# Side-chain changes in a minibinder against a cyanobacterial ribonuclease P protein

A tyrosine flanked by arginines stands out on one helix of the ribonuclease P protein component from Cyanobacteriota. The site around it includes a second tyrosine, neighbouring strands and many basic side chains, and the binder examined here is a helical protein of 70 residues.

Target sequence: MGLPLAYRLRNRHDYRTVYEQGLRRYSPHLTLIALAPSDPLAMSNTMFGISIGKKVSKKAVIRNRLKRQIKGVIRTYLLSINPGWKVIIIVKPQAIECKYEHFLRELEELLKQAKIINGH

Starting binder sequence: MTRRERLERRADRLRDRYDDLKDRAEEQGVPTTDAFVEFMVIDNALEDPDEAELDEIEAILDEFEAALNQ

Co-folded model of the target and the binder:
């Protein structure tokens, strides 16, 4: 099950801007690149793109499984996400053996560090 | 095979071809950032594309293949 369309990064300009200007945060299996809202009063949805390269696996079925797990985690946070961010999640090769619980833990921490979700 | 599946396989082949060539092509000033971004766009659009998105993906792949052939 994919992310709702309103939460998907789609256009080339947005991908380029996030990749070139976004701030990187790291976990053992993921890199999060996040571009803060240009207008702090923005009410647009935060948008996500996920990158899984062939260095993680040459098998599409494996890359699709990992992508679905990461989307599942993002879906659990959609009501908690601050608006206006644009985010790329890059999956590291070490993630090939990760399960949903690994991504849940790591994404929660990355999203809190970036202030995309609120933490204590 | 659907059009989406054909374009996905074509994108995979062009990505492999780019990866094989990039170590030598980087000395010629071809930016790897542009290719990485394009493949991110393609991979995410292929998840649930409409026909207009498939047209755009095909155009991107045509341009990329032409660049690789030079």
């Amino acid at each position: 099950m994919g992310l709702p369309l309103a939460y998907r990064l789609r256009n080339r300009h947005d991908y380029r801007t996030v990749y070139e200007q976004g701030l990187r945060r790291y976990s053992p299996h993921l890199t999060l690149i996040a571009l803060a809202p240009s207008d702090p009063l923005a009410m647009s949805n935060t948008m996500f793109g996920i990158s899984i390269g062939k260095k993680v696996s040459k098998k599409a079925v494996i890359r699709n499984r990992l992508k679905r797990q990461i989307k599942g985690v993002i879906r659990t946070y959609l009501l908690s996400i601050n608006p206006g961010w644009k985010v790329i999640i890059i999956v590291k090769p070490q993630a090939i053996e990760c399960k949903y619980e690994h991504f849940l833990r790591e994404l929660e921490e990355l999203l809190k560090q970036a202030k995309i979700i609120n933490g204590h | 095979m659907t059009r989406r599946e054909r374009l996905e396989r074509r994108a995979d082949r062009l990505r492999d071809r780019y990866d094989d060539l990039k170590d030598r092509a980087e000395e010629q000033g071809v930016p790897t950032t542009d290719a990485f971004v394009e493949f991110m766009v393609i991979d995410n659009a292929l998840e649930d594309p409409d026909e207009a998105e498939l047209d755009e993906i095909e155009a991107i792949l045509d341009e990329f293949e032409a660049a690789l052939n030079q």

All structures and effects described here are model predictions, plausible but unverified by measurement.

In the starting design, helix 2 of the binder lays T33, F36, V37, M40 and V41 across the surface around target Y15 and Y19. Binder D16, D34, E38 and E47 form salt bridges with target K54, R16, R12 and K71, respectively. Each mutant is made from, and compared with, the best design so far, called the parent sequence.

## D16T

Binder D16, on helix 1, forms a salt bridge with target K54. The D16T mutant is predicted to be neither appreciably stronger nor weaker than the parent sequence, which is retained. Threonine hydrogen-bonds to the same lysine, so a neutral polar partner appears sufficient here.

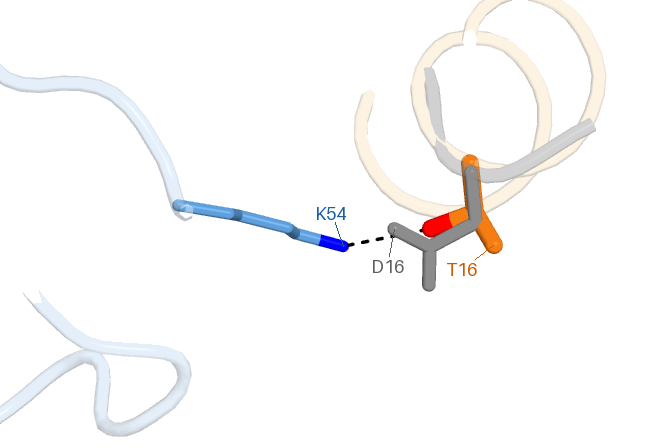
D16T beside target K54, with the old side chain in gray, the new one in orange and the target residue in blue. Throughout, dashed lines are the polar contacts of just the one model drawn; the description keeps to bonds found in a majority of the models.

## V37Y

Binder V37, on helix 2, rests against target Y15, R16 and Y19. Once V37Y is in the sequence, predicted affinity is essentially unchanged, and the change is not kept. Tyrosine retains these neighbours, reaches target R12 and hydrogen-bonds to E20. The binder also shifts, separating its F36 from target I90 and its M40 from target I88, so gains and losses may cancel.

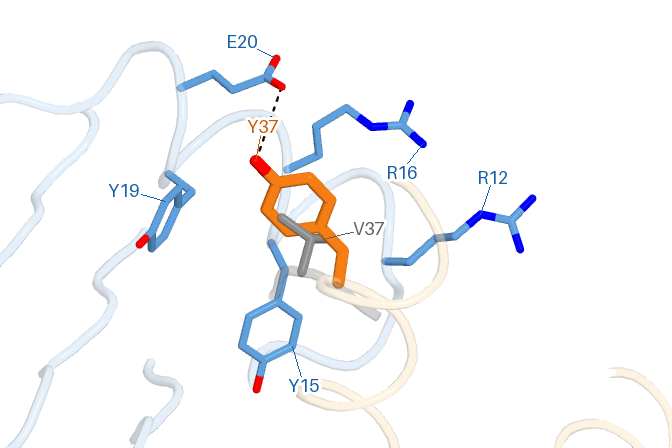
V37Y with target R12, Y15, R16, Y19 and E20.

## N44D/A67L

Binder N44, on helix 2, lies against target Y15 and hydrogen-bonds to it and to the backbone of I50, while A67, on helix 3, has no lasting target contact. With N44D/A67L, the binder is expected to bind more strongly, and this mutant becomes the parent sequence.

D44 takes new partners, forming salt bridges with target R8 and R10 and a backbone hydrogen bond with R8. Binder D12, D16 and D19 also gain contacts with target K54, whereas L67 stays clear of the target. A carboxylate suits this arginine-rich loop and is a plausible source of the gain, although neither change is tested alone.

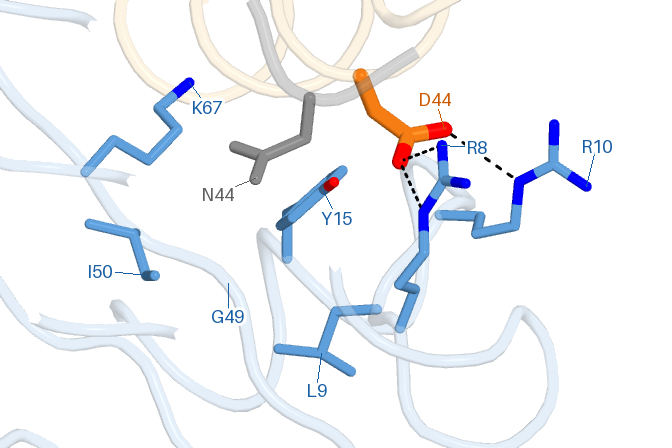
N44D with target R8, L9, R10, Y15, G49, I50 and K67.

## D23Y

In the new parent sequence, D23 on binder helix 1 forms a salt bridge with target K55. The D23Y mutant performs worse in the prediction and is set aside. Tyrosine finds no stable partner, and the salt bridges from binder D12 to target K54 and from binder D43 to target K67 disappear. Removing the charge probably loosens the hold of helix 1 on the lysine-bearing loop.

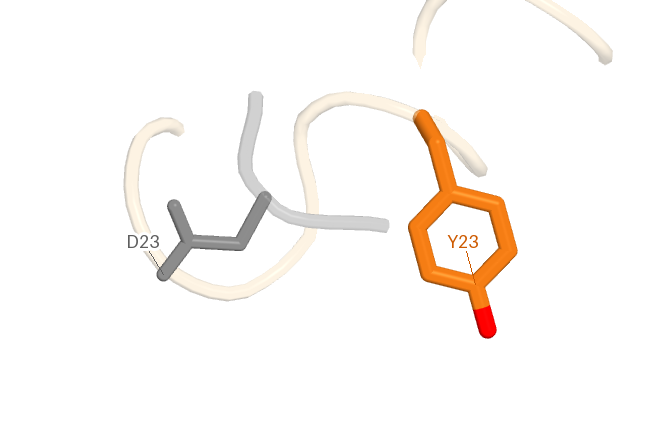
D23Y, with the old binder superimposed on the new pose and no target residue near enough to draw.

## D23E

D23E replaces the same aspartate, the partner of target K55, with a longer acid. Its computed effect is to leave binding much as it was, and the parent sequence stands. Glutamate keeps the salt bridge and lies along the lysine. Taken with the tyrosine mutant, this suggests that charge matters more here than exact length.

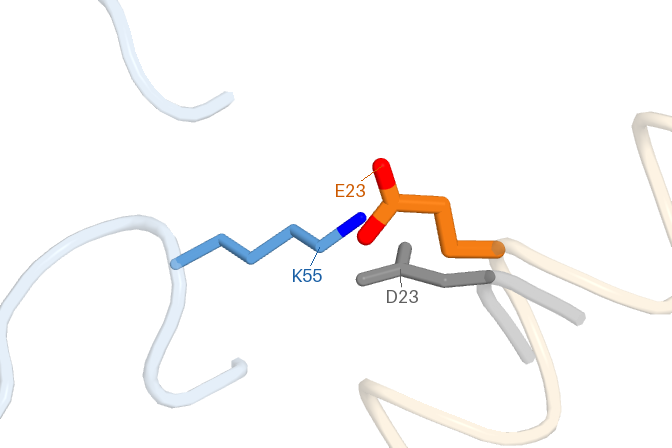
D23E with target K55.

## D16E/V37R

Binder D16 touches and pairs with target K54, while V37 now sits against target R12, Y15 and R16. Built from the parent sequence, D16E/V37R is predicted to be by far the weaker binder and is discarded. It cannot be placed reliably on the target, so its contacts are unknown. An arginine between target R12 and R16 would plausibly be repelled, but a contribution from D16E cannot be excluded.

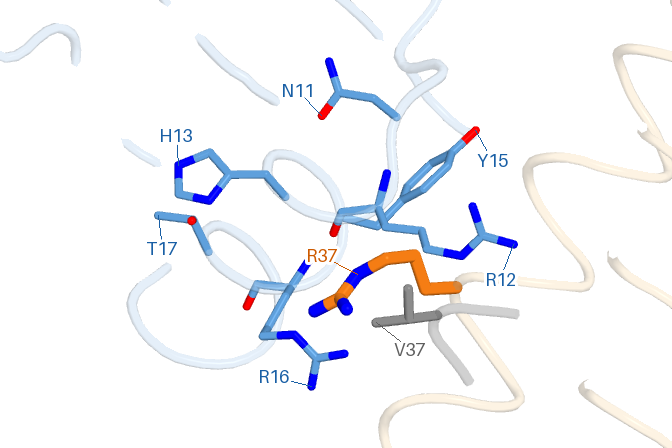
V37R, with the mutant superimposed on the earlier design's pose, among target N11, R12, H13, Y15, R16 and T17.

## V41Y

Binder V41, a helical turn beyond V37, contacts target R12 and Y15. With V41Y in place, modelled affinity stays about level, and valine is retained. The ring extends to target R10 and N11 as well, while binder D12 loses its salt bridge with target R63. There seems to be room for an aromatic side chain, but no net benefit from it.

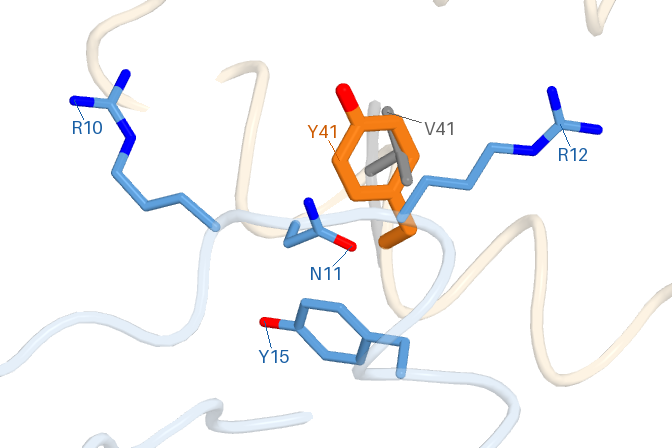
V41Y with target R10, N11, R12 and Y15.

## V37L

V37L lengthens the binder side chain nestled against target R12, Y15 and R16. So changed, the binder is expected to bind far less strongly, and the parent sequence is kept. No dependable bound arrangement emerges. Size alone cannot explain this, since tyrosine is tolerated in the starting design. Shape may matter instead, with leucine's forked end fitting less well than a compact valine or a flat ring.

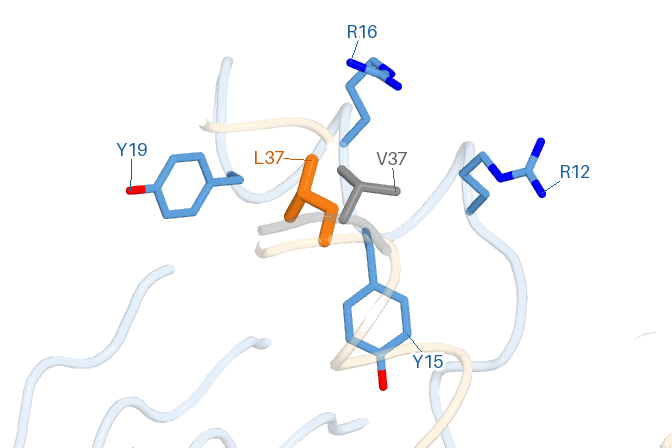
V37L with target R12, Y15, R16 and Y19.

## D12E

Binder D12, on helix 1, forms salt bridges with target K54 and R63. In the prediction, D12E performs on par with the parent sequence and is not adopted. Glutamate preserves these bridges and adds close contact and a backbone hydrogen bond with K54. However, binder D19, D23 and D43 lose polar links to target K54, K55 and K67, which may offset the gain.

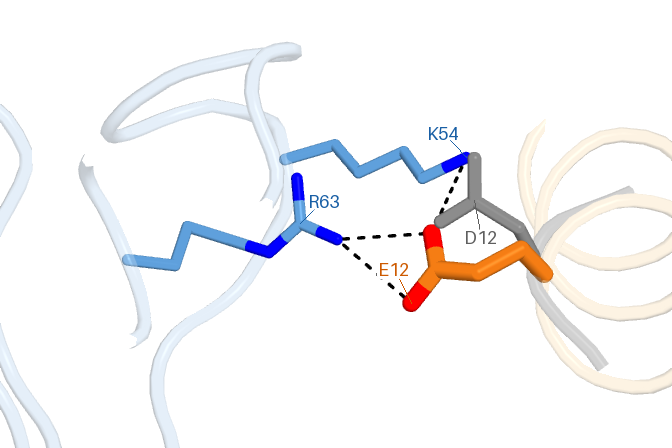
D12E with target K54 and R63.

## E47Q/D48Y

In the binder loop after helix 2, E47 forms a salt bridge with target K71, and D48 has no consistent partner. Together, E47Q/D48Y leaves predicted binding about where it was, so neither change is carried forward. Q47 hydrogen-bonds to K71, while Y48 meets target G2 and R8 and hydrogen-bonds to the backbone of L3. Either a neutral bond to K71 suffices, or the tyrosine compensates for the missing charge.

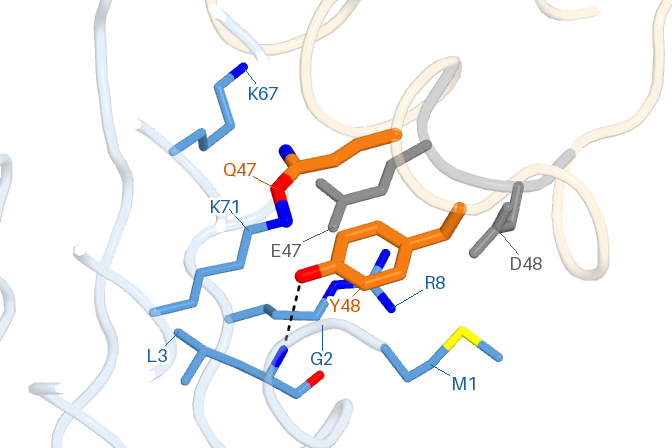
E47Q/D48Y with target M1, G2, L3, R8, K67 and K71.

## I60Q

Binder I60, on helix 3, only grazes target R12. The I60Q mutant is predicted to be the stronger binder and becomes the parent sequence. Glutamine makes equally marginal contact with R12, so the contacts do not explain the gain. A polar side chain may simply be better suited to the edge of this charged surface.

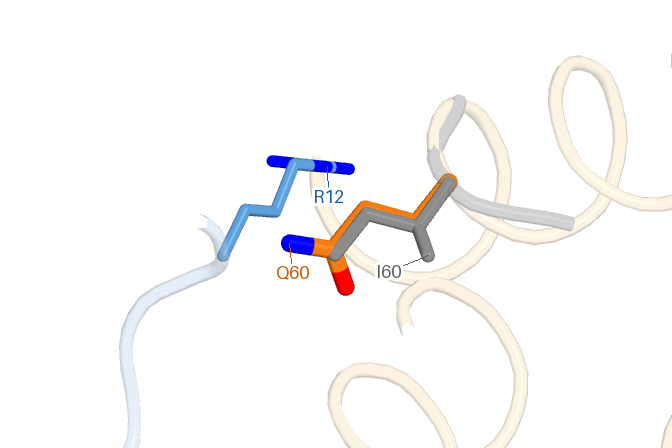
I60Q with target R12.

## F36I

Binder F36, on helix 2, lies against target Y19 and the strand residue I88. Once F36I is introduced, computed affinity is far lower, and phenylalanine is retained. Isoleucine still touches Y19 but no longer reaches I88. Although binder M40 gains contact with both, binder D19 and D23 lose their bonds to target K54 and K55. The aromatic ring probably spans the target's helix and strand in a way that a shorter, branched residue cannot.

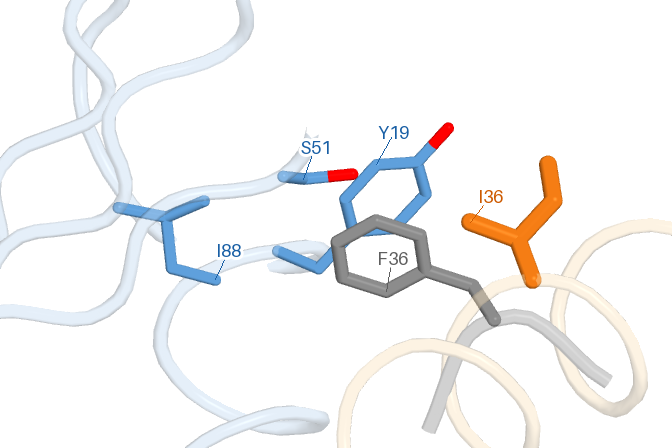
F36I with target Y19, S51 and I88.

## V41M/Q60F

Binder V41 contacts target R12 and Y15, and Q60 lies at the fringe of R12. If the binder carries V41M/Q60F, it is expected to bind much less strongly, so both changes are dropped. M41 adds target N11 to its neighbours, F60 has no persistent contact, and binder D44 loses its backbone hydrogen bond with target R8. Methionine may disturb the nearby D44, or losing the favourable glutamine may be costly; the two effects cannot be separated.

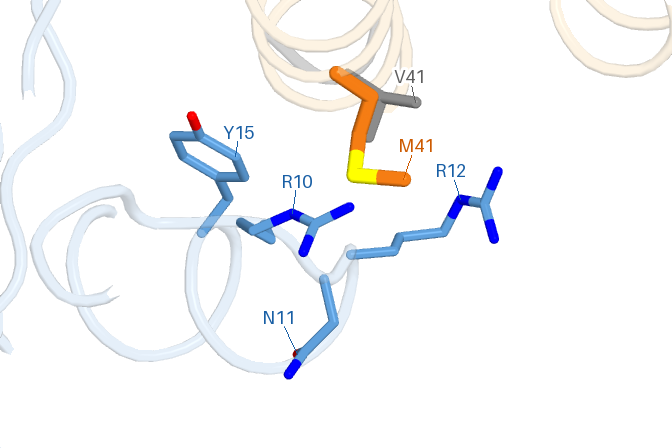
V41M with target R10, N11, R12 and Y15.

## E47I

E47I puts a hydrophobic residue in place of the binder glutamate paired with target K71. The mutant performs far worse than the parent sequence in the model and is rejected. Its position on the target is too uncertain to assign contacts. Unlike the glutamine examined earlier, the isoleucine side chain cannot hydrogen-bond to lysine, which suggests that K71 needs a polar partner.

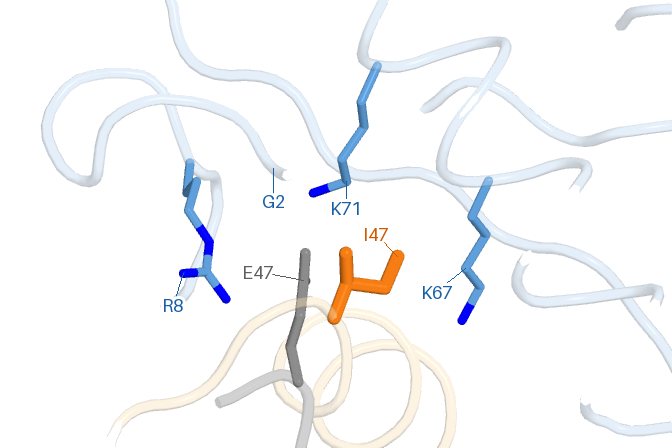
E47I with target G2, R8, K67 and K71.

## K22L

Binder K22, on helix 1, makes no sustained contact with the target. The effect of K22L is to boost predicted binding, and this mutant becomes the parent sequence. Leucine makes no such contact either, but binder D12 now leans against target K54, and binder T32 hydrogen-bonds to target Y19. The benefit is presumably indirect, perhaps through a steadier helical bundle or less positive charge near a basic target.

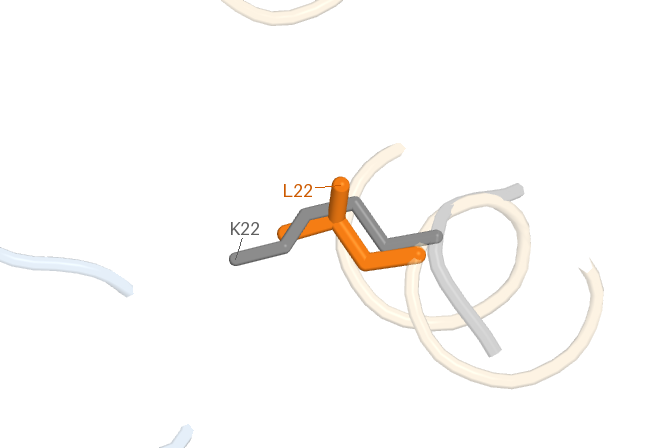
K22L, with no target residue close enough to be shown.

## V37A/E47D

V37A/E47D shortens both the binder valine against target R12, Y15 and R16 and the glutamate paired with target K71. This mutant is predicted to be much the weaker binder and is not kept. A37 touches only R16, whereas D47 preserves the salt bridge. Binder F36 also parts from target I90. Poorer packing at position 37 is a reasonable explanation, though this pair alone cannot establish it.

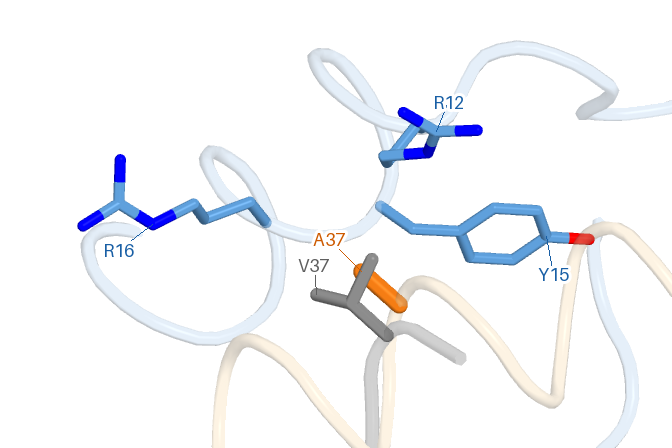
The V37A change of the double mutant, with target R12, Y15 and R16.

## V37A

Here the valine facing target R12, Y15 and R16 is shortened while binder E47 stays intact. With V37A alone, predicted affinity is again far lower, and the parent sequence stands. Alanine keeps the same neighbours, but binder D12 loses its salt bridge with target K54, and binder R15 no longer rests on that lysine. A methyl group probably fills the space too loosely. V37A is thus enough to account for a large loss, leaving the effect of E47D unresolved.

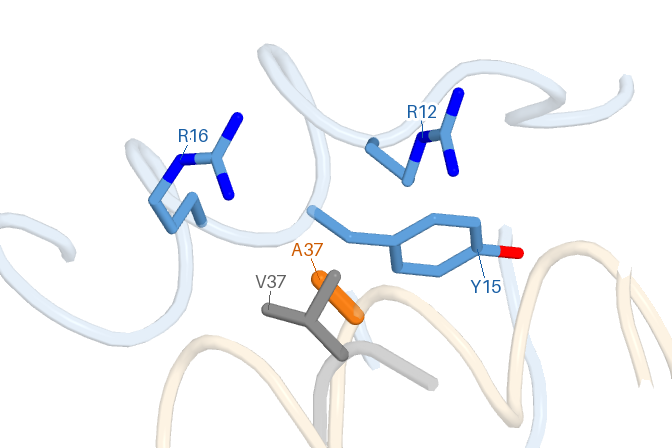
V37A alone, with target R12, Y15 and R16.

## T33L

Binder T33, at the start of helix 2, sits against target R16, Y19 and E20. With T33L, the binder is expected to bind far less strongly, and threonine is retained. Leucine touches Y19 and E20 but loses R16, and contacts from binder D12 and R15 to target K54 also lapse. A small polar residue probably suits this partly charged surface, and the beginning of a helix, better than a bulkier hydrocarbon.

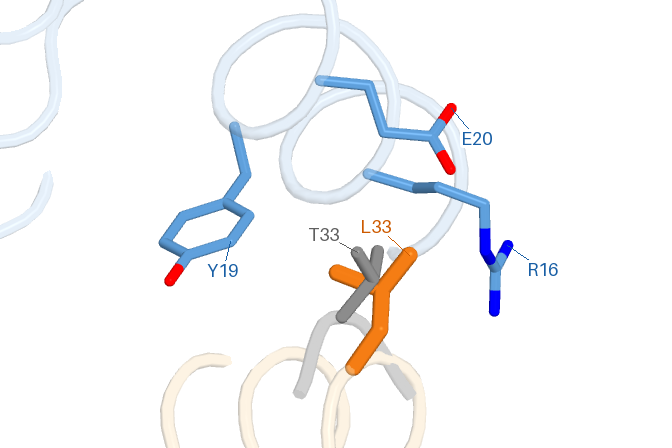
T33L with target R16, Y19 and E20.

## The final design: K22L/N44D/I60Q/A67L

The best design overall carries N44D/A67L, I60Q and K22L, and is predicted to bind far better than the starting design. Of the changed residues, only D44 engages the target substantially.

Final binder sequence: MTRRERLERRADRLRDRYDDLLDRAEEQGVPTTDAFVEFMVIDDALEDPDEAELDEIEAQLDEFEALLNQ

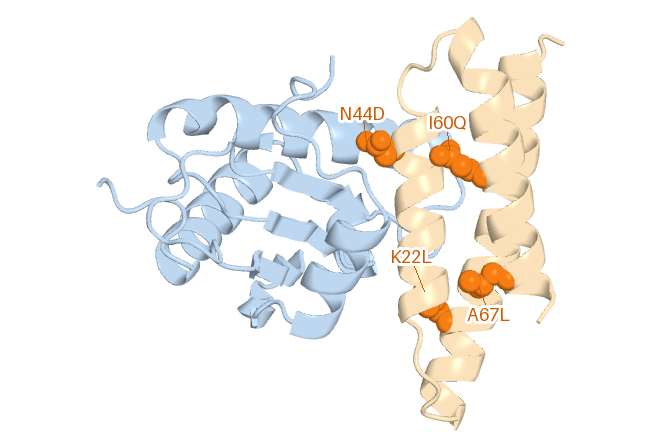
The whole final complex, with the target in pale blue, the binder in pale orange and the side chains that differ from the start as orange spheres.

## What the target asks of a binder

The predictions favour a closely fitted helix 2 over target Y15, Y19 and the adjoining strands. On the binder, this means a small polar threonine at 33, an aromatic ring at 36 and valine at 37, supported by M40 and V41. Tyrosine is tolerated at 37 or 41 without benefit. Leucine at 33, isoleucine at 36, and alanine or leucine at 37 are best avoided, as are the combinations D16E/V37R and V41M/Q60F.

Around this core, the predictions favour acids facing the target's basic residues. Binder D44 meets target R8 and R10, D34 and E38 meet R16 and R12, and D43 and E47 meet K67 and K71. On helix 1, binder D12, D16, D19 and D23 hold the target loop bearing K54 and K55. This rim accepts some substitutes that preserve a polar interaction, such as glutamate at 12 or 23 and threonine at 16, but tyrosine at 23 and isoleucine at 47 are disfavoured. Outside the main interface, the predictions prefer leucine at 22 and glutamine at 60, for reasons that their direct contacts do not reveal.